# Antibody mutations against a retroviral-like aspartic protease

The target is a retroviral-like aspartic protease from a Spirochaetota bacterium: MKQKYHLPCINRYGEVIMALLEKEVTIKGLKGSKIVRALFDSGASYSCIRRSVAEQISMLEQLEEPMEFATADEGTYVRADHVVHLSFFFPDTKRRFTDEFMVLETLSEDLIIGAVTMQKWKIRLDFDTEEVLYDKKMHKLRL

The starting antibody Fv, numbered sequentially along each chain: VH: QVQLVETGGGLVQPGGSLRLSCEASEIDFAGSDMTWVRQAPGKGLEWVSLIGPLGATSLSDSLKGRFTVSRDNSKNTMNLEMNSLRAGDTAVYYCARLSPESPDAMDVWGQGTTVTVSS VL: AIQLTQSPSSLSASVGDRVTITCQATHDVITAVNWYQQKPGKAPKLLIYDDDDLETGVPSRFSGSGFGTTFTFTISSLQPEDIATYFCHQNDFPIRIFGPGTKVEIK

Computed backbone of the complex, before any changes:
């Protein structure tokens, strides 16, 4: 049996079913960029993007073996056949964040940022303040 | 001790093909972004390719169509298939890992394998 | 895509001298600059990441800073073991770009 992956924020139809922290981000790929709303889900194994969005900004790469993500609906899965490398930017910084995004055919939202991406970039969620916390890192001024 | 070892270099004629391998030990290879970087004799470093844990790739524009990067996580290996080789591809080829502390930086490097394209 | 230049291309200095290398980008992509040391016949070694953070085990005489499109690498007191070529590096997704290198020698 292959390792199982999780997308607990969506149902079998790819619709988001829970309140998640979200931020507007700019995503950039090989063909262009787009402003999207990103949902942050630490329960999601990997970051995901809807195919119709990914195709606008980049070239998709076929996975050697498709990946299946267990949804909130018990015993149901959504499938990713493709993956894409993308950068994303928060609105208040030009700091570039990058990761692999699983391409989903059916997803009601544009973009989900998952656990691997958040750990990679030390992105944290503060549910008390409803904030997404990240290092804004800018080139430092020197006198 | 973290170790990356490149193999597969050698002498090849123009138009020929070569397959390089990078074998990792003592790192979490399956969870790491991996890179190839080359250095022509007496020249600087040139990025060749990147491959993520799930197989998403990026290649230098000048090498697309001729080079292919792949990985086998069960064997802790990354490979570089090089086709239609030219004299300008003569270089030492390094594999490197992107740092888990700073994913833009390459914190572990192999010793390199030499590719010479000459008639 | 950005291009990186480095100045000087080479330098020769005495033990104990302060050495400064400049890396210049053609435009600001707001990503970190990293610095690598390559000793003759060896693989590159990461010294500085994220503009000014020292990699584990790197002596404190090495430092880095960044300003707009200009990034600076400094050796506060040059040592004999610092004979090497130094490269700056920046990520302009999807491309990773290295500067051409600065060769440092001891007089």
């Amino acid at each position: 049996m292959k390792q199982k992956y999780h997308l607990p924020c969506i149902n079998r139809y790819g619709e988001v079913i829970m309140a998640l922290l979200e931020k507007e981000v700019t995503i950039k790929g090989l063909k262009g960029s787009k402003i999207v709303r990103a949902l942050f889900d630490s329960g999601a194994s990997y970051s995901c993007i809807r195919r119709s969005v990914a195709e606008q900004i980049s070239m998709l790469e076929q996975l050697e073996e498709p990946m299946e993500f267990a949804t909130a609906d018990e015993g149901t899965y959504v499938r990713a056949d493709h993956v894409v490398h993308l950068s994303f930017f928060f609105p208040d910084t030009k700091r570039r964040f990058t990761d692999e995004f699983m391409v989903l055919e059916t997803l009601s939202e544009d973009l989900i940022i998952g656990a691997v991406t958040m750990q990679k970039w030390k992105i944290r969620l503060d549910f008390d303040t409803e904030e997404v916390l990240y290092d804004k890192k800018m080139h430092k001024l020197r006198l | 001790q973290v170790q990356l070892v490149e193999t597969g270099g050698g002498l090849v004629q123009p138009g020929g093909s070569l397959r390089l391998s990078c074998e990792a030990s003592e790192i979490d290879f399956a969870g790491s972004d991996m890179t190839w970087v080359r250095q022509a004799p007496g020249k600087g470093l040139e990025w060749v390719s990147l491959i993520g844990p799930l197989g998403a790739t990026s290649l230098s524009d000048s090498l697309k169509g001729r080079f292919t990067v792949s990985r086998d996580n069960s064997k802790n290996t990354m490979n570089l298939e090089m086709n239609s080789l030219r004299a300008g591809d003569t270089a030492v080829y390094y594999c490197a890992r992107l740092s888990p502390e700073s994913p833009d930086a390459m914190d572990v490097w192999g010793q390199g394998t030499t590719v010479t394209v000459s008639s | 895509a950005i291009q990186l230049t480095q100045s000087p291309s080479s330098l020769s200095a005495s033990v104990g001298d302060r050495v400064t290398i400049t890396c210049q980008a053609t435009h600001d992509v707001i990503t970190a600059v990293n610095w690598y040391q390559q000793k003759p016949g060896k693989a590159p070694k990461l010294l500085i990441y994220d503009d000014d953070d020292l990699e584990t085990g790197v002596p404190s005489r090495f430092s880095g800073s960044g300003f707009g499109t200009t990034f600076t690498f400094t050796i506060s007191s040059l040592q004999p073991e610092d004979i090497a070529t130094y490269f700056c590096h920046q990520n302009d997704f999807p491309i990773r770009i290295f500067g051409p290198g600065t060769k440092v020698e001891i007089k």

All structures and binding effects here are computed predictions, not measurements.

## Round 1: serine in place of light-chain Asp92, isoleucine in place of light-chain Phe93

Problem: How does the starting design, the first template, respond to these CDR-L3 mutations?

Solution: Predicted affinity decreases, and the template stays. Ser92 loses the salt bridge to target Arg96. Phe93 rests against target His85, Leu86, Ser87, Arg96 and Thr98, whereas Ile93 only grazes target Leu30, and the antibody shifts. Either loss could be responsible.

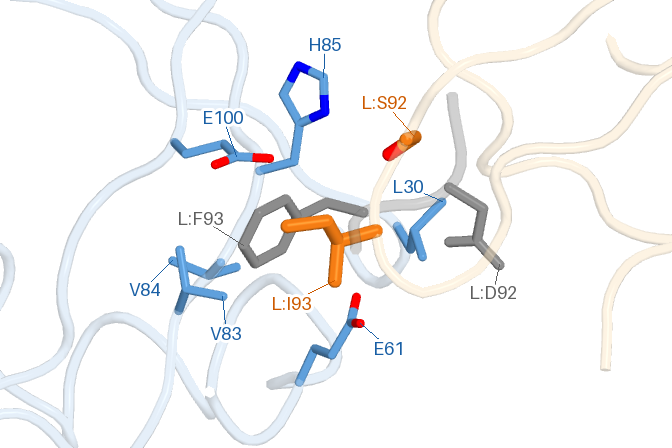
Light-chain Ser92 and Ile93 (orange), with the old side chains overlaid (gray) and target residues including Leu30 and His85 (blue). Here and below, any dashes link polar atoms that lie close in one sampled model; some don't hold up in repeat predictions, and the text doesn't count them.

## Round 2: arginine in place of heavy-chain Pro53, histidine in place of heavy-chain Gly55

Problem: What do larger side chains do in CDR-H2?

Solution: Predicted binding is essentially unchanged, and neither is kept. Pro53 only brushes target Glu100, while Arg53 hydrogen-bonds to it through the backbone, pairs with target Asp99 and touches target Val116. His55 preserves glycine's backbone bond to Glu100. Repulsion from target Lys120 and contacts lost elsewhere may offset the gains.

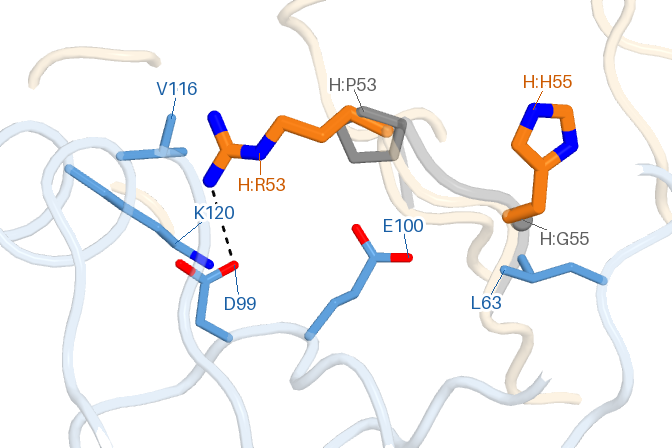
Heavy-chain Arg53 and His55 with target Asp99, Glu100, Val116 and Lys120.

## Round 3: serine in place of light-chain Thr31

Problem: Does removing a methyl group from CDR-L1 matter?

Solution: The mutation is predicted to be harmless, but is not adopted. Contact with target Arg96 gives way to a backbone hydrogen bond to target His139, and light-chain Asp92 loses its salt bridge to Arg96. That bridge appears dispensable, casting suspicion on the phenylalanine replacement in round 1.

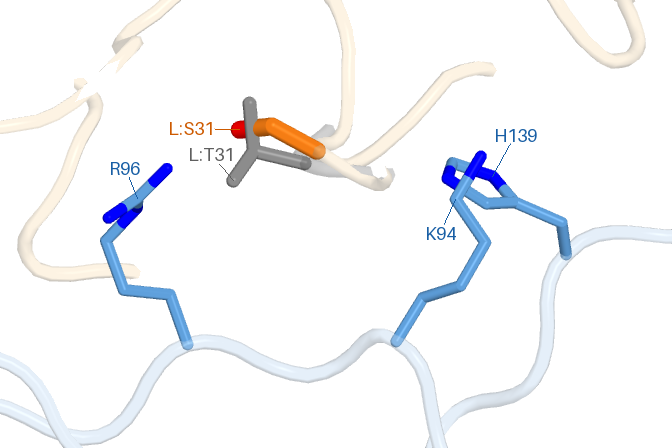
Light-chain Ser31, overlaid with Thr31, and target Lys94, Arg96 and His139.

## Round 4: arginine in place of heavy-chain Leu54, lysine in place of light-chain Ile30

Problem: What follows when hydrophobic residues in CDR-H2 and CDR-L1 become positive?

Solution: Computed binding goes down sharply, and both are discarded. Leu54 nestles among target Tyr46, Met67, Glu100 and Met102, and Ile30 touches target Lys94. The variant cannot be placed reliably, but charge plausibly suits neither a largely nonpolar patch nor a neighboring lysine.

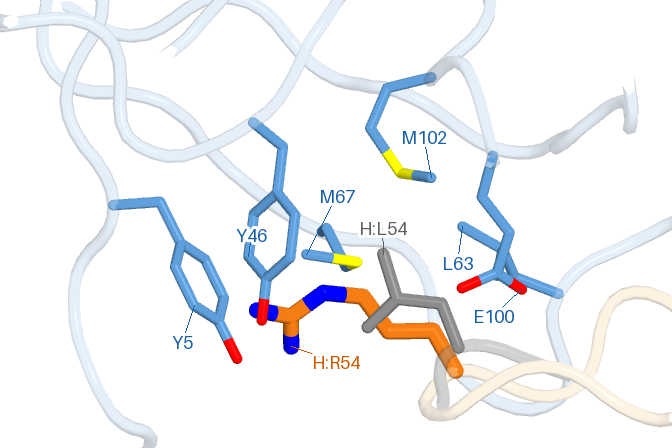
Heavy-chain Arg54 laid onto the template's pose, with target Tyr46, Met67, Glu100 and Met102.

## Round 5: glycine in place of heavy-chain Asp33, alanine in place of light-chain Asp51

Problem: What is the effect of removing acids from CDR-H1 and CDR-L2?

Solution: Predicted binding is reduced, so the template stands. Asp33 pairs with target Lys120, though close to the like charge of target Glu100, and Asp51 skims target Met138 and His139. Neither replacement holds a contact. The antibody shifts, and heavy-chain Gly55 and Ala56 lose their backbone bonds to Glu100, which may explain the decline.

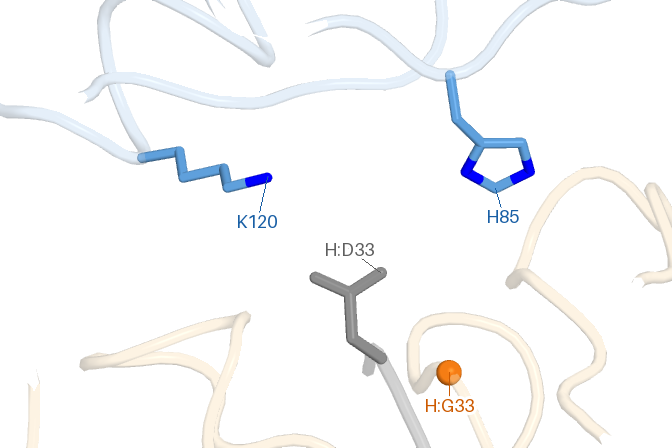
Glycine in place of heavy-chain Asp33, with target His85 and Lys120.

## Round 6: alanine in place of heavy-chain Gly52, serine in place of light-chain Ala32

Problem: How do small additions to CDR-H2 and CDR-L1 fare?

Solution: Predicted affinity increases, and both enter the template. Ala52 sits against target Glu100, which glycine hardly reaches. Ser32 lightly touches target His139, where alanine has no steady partner. A snugger fit at Glu100 is a plausible cause, although the mutations are not tested separately.

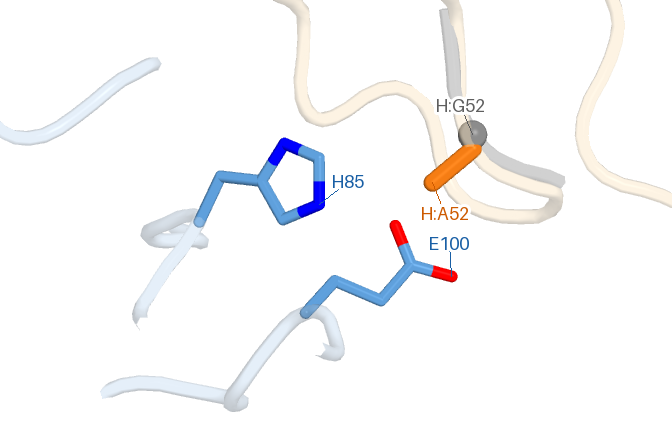
Alanine in place of heavy-chain Gly52, with target His85 and Glu100.

## Round 7: aspartate in place of heavy-chain Pro100, tyrosine in place of light-chain Asp28

Problem: What happens at these peripheral CDR-H3 and CDR-L1 positions?

Solution: The pair is predicted to be harmful and is dropped. Pro100 grazes target Lys120 and Lys122, and Asp100 only the latter. Tyr28 adds a faint contact with target Lys94. Heavy-chain Glu101 loses its salt bridge to Lys122, perhaps because proline helps shape that loop.

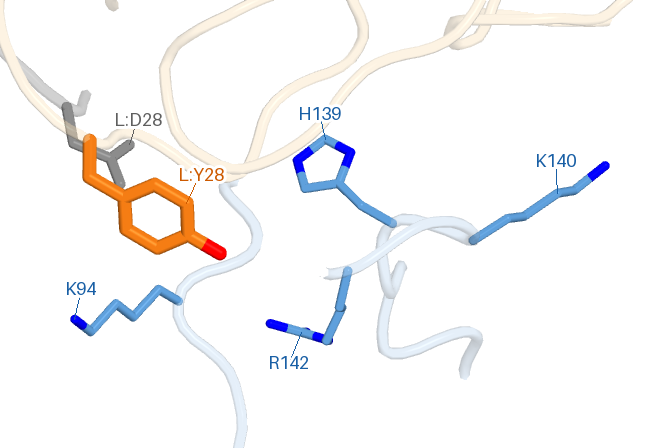
Tyrosine in place of light-chain Asp28, with target Lys94, His139, Lys140 and Arg142.

## Round 8: alanine in place of heavy-chain Pro103, valine in place of light-chain Thr31

Problem: What comes of removing a CDR-H3 ring and a CDR-L1 hydroxyl?

Solution: Computed binding goes up, making this the template. Pro103 lies against target Lys120 and Trp121. Ala103 keeps Trp121 and adds packing and a backbone hydrogen bond with target Arg96, possibly because removing proline frees the backbone. Position 31 moves from Arg96 to target Lys94. Light-chain Asn91 also bonds to Arg96, and light-chain Asp92 pairs with target Lys28. Neither mutation can take sole credit.

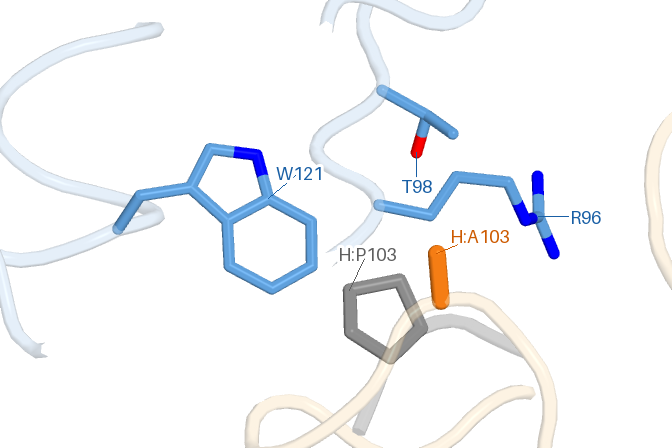
Heavy-chain Ala103, overlaid with Pro103, and target Arg96, Thr98 and Trp121.

## Round 9: isoleucine in place of heavy-chain Leu54, serine in place of light-chain Asp51

Problem: How does a leucine isomer in CDR-H2 fare alongside one less acid in CDR-L2?

Solution: Predicted affinity decreases greatly, and the template is retained. Leu54 occupies the patch around target Tyr46 and Met102, while Asp51 now leans on target His139. The variant has no dependable modelled position. Isoleucine's branching near the backbone may fit poorly, but Ser51 could also contribute.

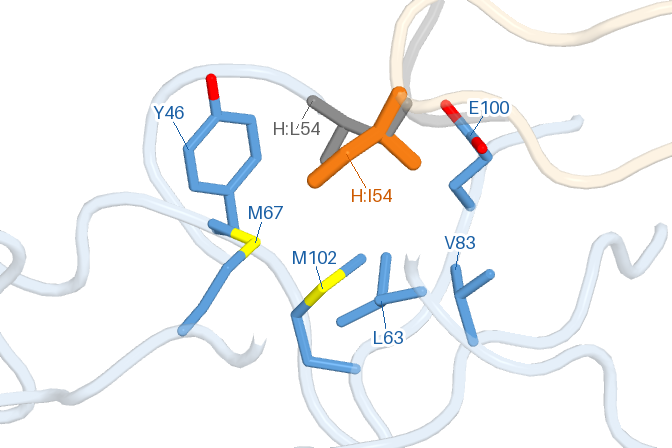
Heavy-chain Ile54 laid onto the template's pose, with target Tyr46, Met67, Glu100 and Met102.

## Round 10: serine in place of heavy-chain Thr57, tyrosine in place of light-chain Asp53

Problem: What do a smaller CDR-H2 residue and a CDR-L2 aromatic bring?

Solution: Computed binding stays about level, and neither is carried forward. Ser57 keeps the backbone bond to target Glu61 but loses threonine's additional hydrogen bond. Tyr53 trades a salt bridge with target Lys137 for packing there and a hydrogen bond to the backbone of target Met138. These exchanges may cancel.

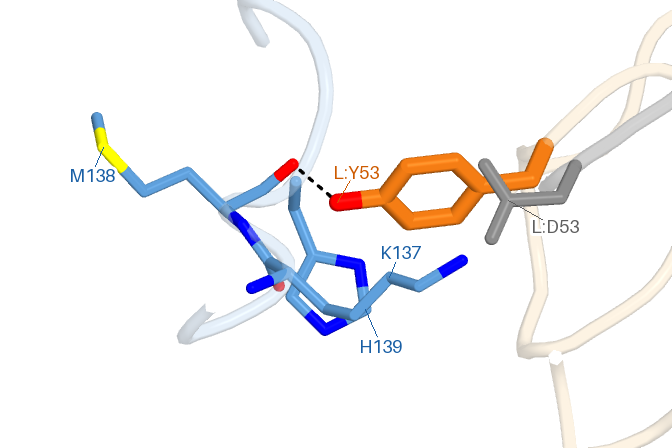
Tyrosine in place of light-chain Asp53, with target Lys137, Met138 and His139.

## Round 11: isoleucine in place of heavy-chain Pro53, proline in place of heavy-chain Ala56

Problem: What does relocating a proline within CDR-H2 do?

Solution: Predicted binding is much reduced, and both are rejected. The template's Pro53 scarcely meets target Glu100, but Ala56 touches it and bonds to it through the backbone. Proline lacks an amide hydrogen and could break that bond, though no trustworthy pose is available to confirm this.

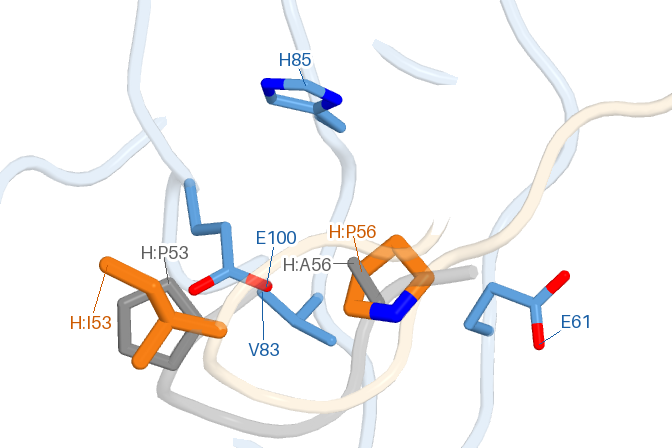
Heavy-chain Ile53 and Pro56 with target Glu61, Val83, His85 and Glu100.

## Round 12: aspartate in place of heavy-chain Ala52, lysine in place of light-chain Arg96

Problem: How do a new CDR-H2 acid and a different CDR-L3 base behave?

Solution: They are predicted to be very harmful, so the template holds. The antibody docks differently, with Asp52 skimming target Leu30 and His85 instead of resting on target Glu100. Lys96 loses arginine's slight contact with His85. Repulsion between Asp52 and Glu100 is a reasonable inference.

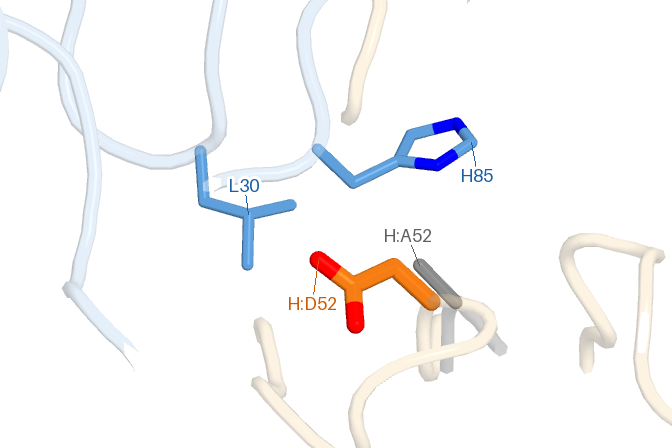
Heavy-chain Asp52, overlaid with Ala52, and target Leu30 and His85.

## Round 13: glutamate in place of heavy-chain Asp33, arginine in place of heavy-chain Leu54

Problem: What results from pairing a longer CDR-H1 acid with this CDR-H2 arginine?

Solution: Computed binding goes down steeply, and neither is kept. Glu33 retains the salt bridge to target Lys120 and adds a hydrogen bond to target His85. Arg54 keeps leucine's contacts with target Met67, Glu100 and Met102 but loses target Tyr46. Charge in this largely nonpolar patch is the likelier cause.

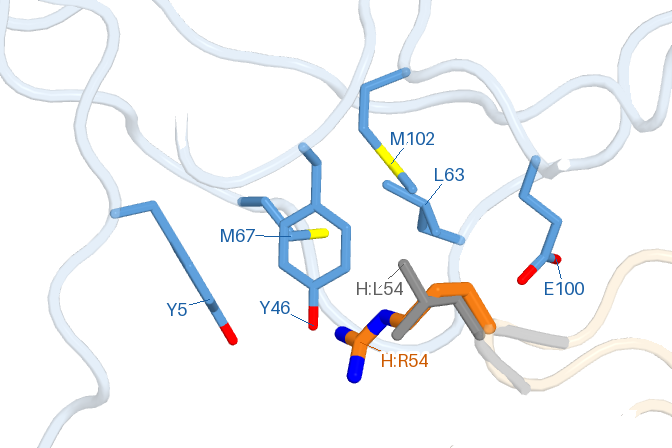
Arginine in place of heavy-chain Leu54, with target Tyr46, Met67, Glu100 and Met102.

## Round 14: lysine in place of heavy-chain Thr57

Problem: What does a positive charge do farther along CDR-H2?

Solution: It is predicted to be helpful and joins the template. Threonine's hydrogen bonds to target Glu61 give way to packing and a salt bridge, suggesting that a long, positive side chain complements this acid. The gain comes even though heavy-chain Asp33 and Glu101 lose their bridges to target Lys120 and Lys122, respectively.

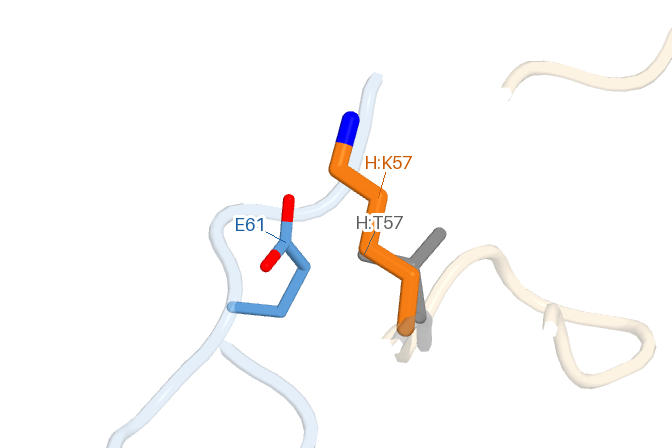
Lysine in place of heavy-chain Thr57, with target Glu61.

## Round 15: glutamate in place of heavy-chain Asp33

Problem: What does the longer CDR-H1 acid do alone?

Solution: Predicted affinity is about the same, so Asp33 stays. Glu33 keeps the hydrogen bond that aspartate now makes to target His85, adds one to target Thr98 and restores the bridge to target Lys120. The contacts do not explain why nothing is gained. Although the template differs, the result further implicates Arg54 in round 13.

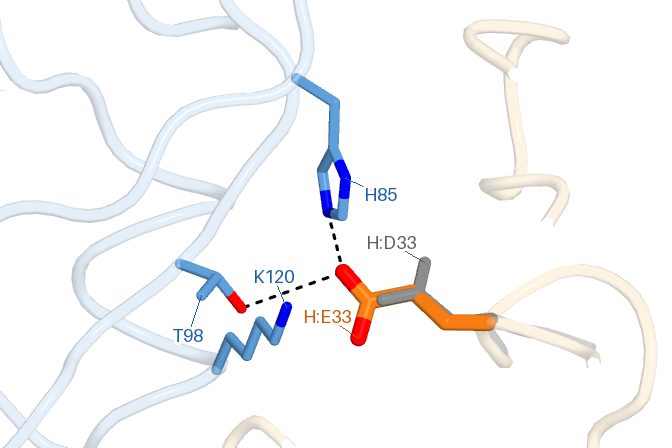
Glutamate in place of heavy-chain Asp33, with target His85, Thr98 and Lys120.

## Round 16: glutamine in place of heavy-chain Asp33, asparagine in place of heavy-chain Gly55

Problem: How do neutral amides fare in CDR-H1 and CDR-H2?

Solution: Predicted binding is greatly reduced, and the template remains. Gln33 bonds to target Lys120 instead of target His85, while Asn55 merely brushes target Gln3 and Tyr46. The antibody shifts, and heavy-chain positions 54 and 55 lose their backbone bonds to target Glu100, a likely cause. Histidine is tolerated at 55 in round 2, so losing glycine is not enough to explain this.

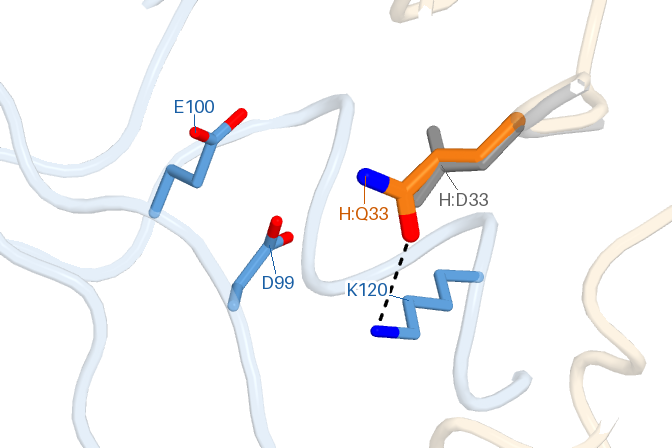
Heavy-chain Gln33, overlaid with Asp33, and target Asp99, Glu100 and Lys120.

## The final design and what the predictions favor

The best design combines heavy-chain Ala52, Lys57 and Ala103 with light-chain Val31 and Ser32. Its predicted binding is greatly improved over the start, and its interface is modelled with confidence.

Its sequence: VH: QVQLVETGGGLVQPGGSLRLSCEASEIDFAGSDMTWVRQAPGKGLEWVSLIAPLGAKSLSDSLKGRFTVSRDNSKNTMNLEMNSLRAGDTAVYYCARLSPESADAMDVWGQGTTVTVSS VL: AIQLTQSPSSLSASVGDRVTITCQATHDVIVSVNWYQQKPGKAPKLLIYDDDDLETGVPSRFSGSGFGTTFTFTISSLQPEDIATYFCHQNDFPIRIFGPGTKVEIK

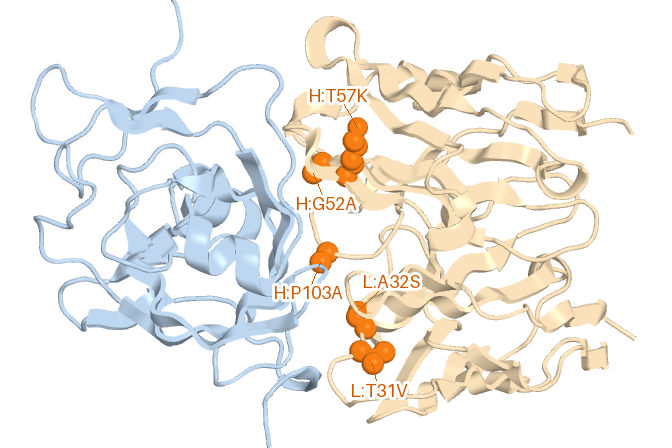
The final complex, with the target pale blue, the antibody pale orange and the mutated side chains as orange spheres.

The predictions favor a CDR-H2 held against target Glu100 by backbone hydrogen bonds from heavy-chain positions 54 to 56. In that loop they prefer leucine at 54 against target Tyr46 and Met102, a small nonpolar residue at 52, and lysine at 57 opposite target Glu61, the only gain traced to a single mutation.

Elsewhere, the favored design sets heavy-chain Ala103 and Asp104 against target Arg96, aromatic light-chain Phe93 against target Lys28, Gly29 and His85, and CDR-L2 acids against target Lys137 and Lys140. Heavy-chain position 33 accepts either acid.

The predictions argue against arginine or isoleucine at heavy-chain 54, aspartate at heavy-chain 52, proline at heavy-chain 56, loss of the acid at heavy-chain 33 and loss of the ring at light-chain 93, although each warning comes from paired mutations. Overall, they favor preserving the fit of CDR-H2 over simply adding contacts.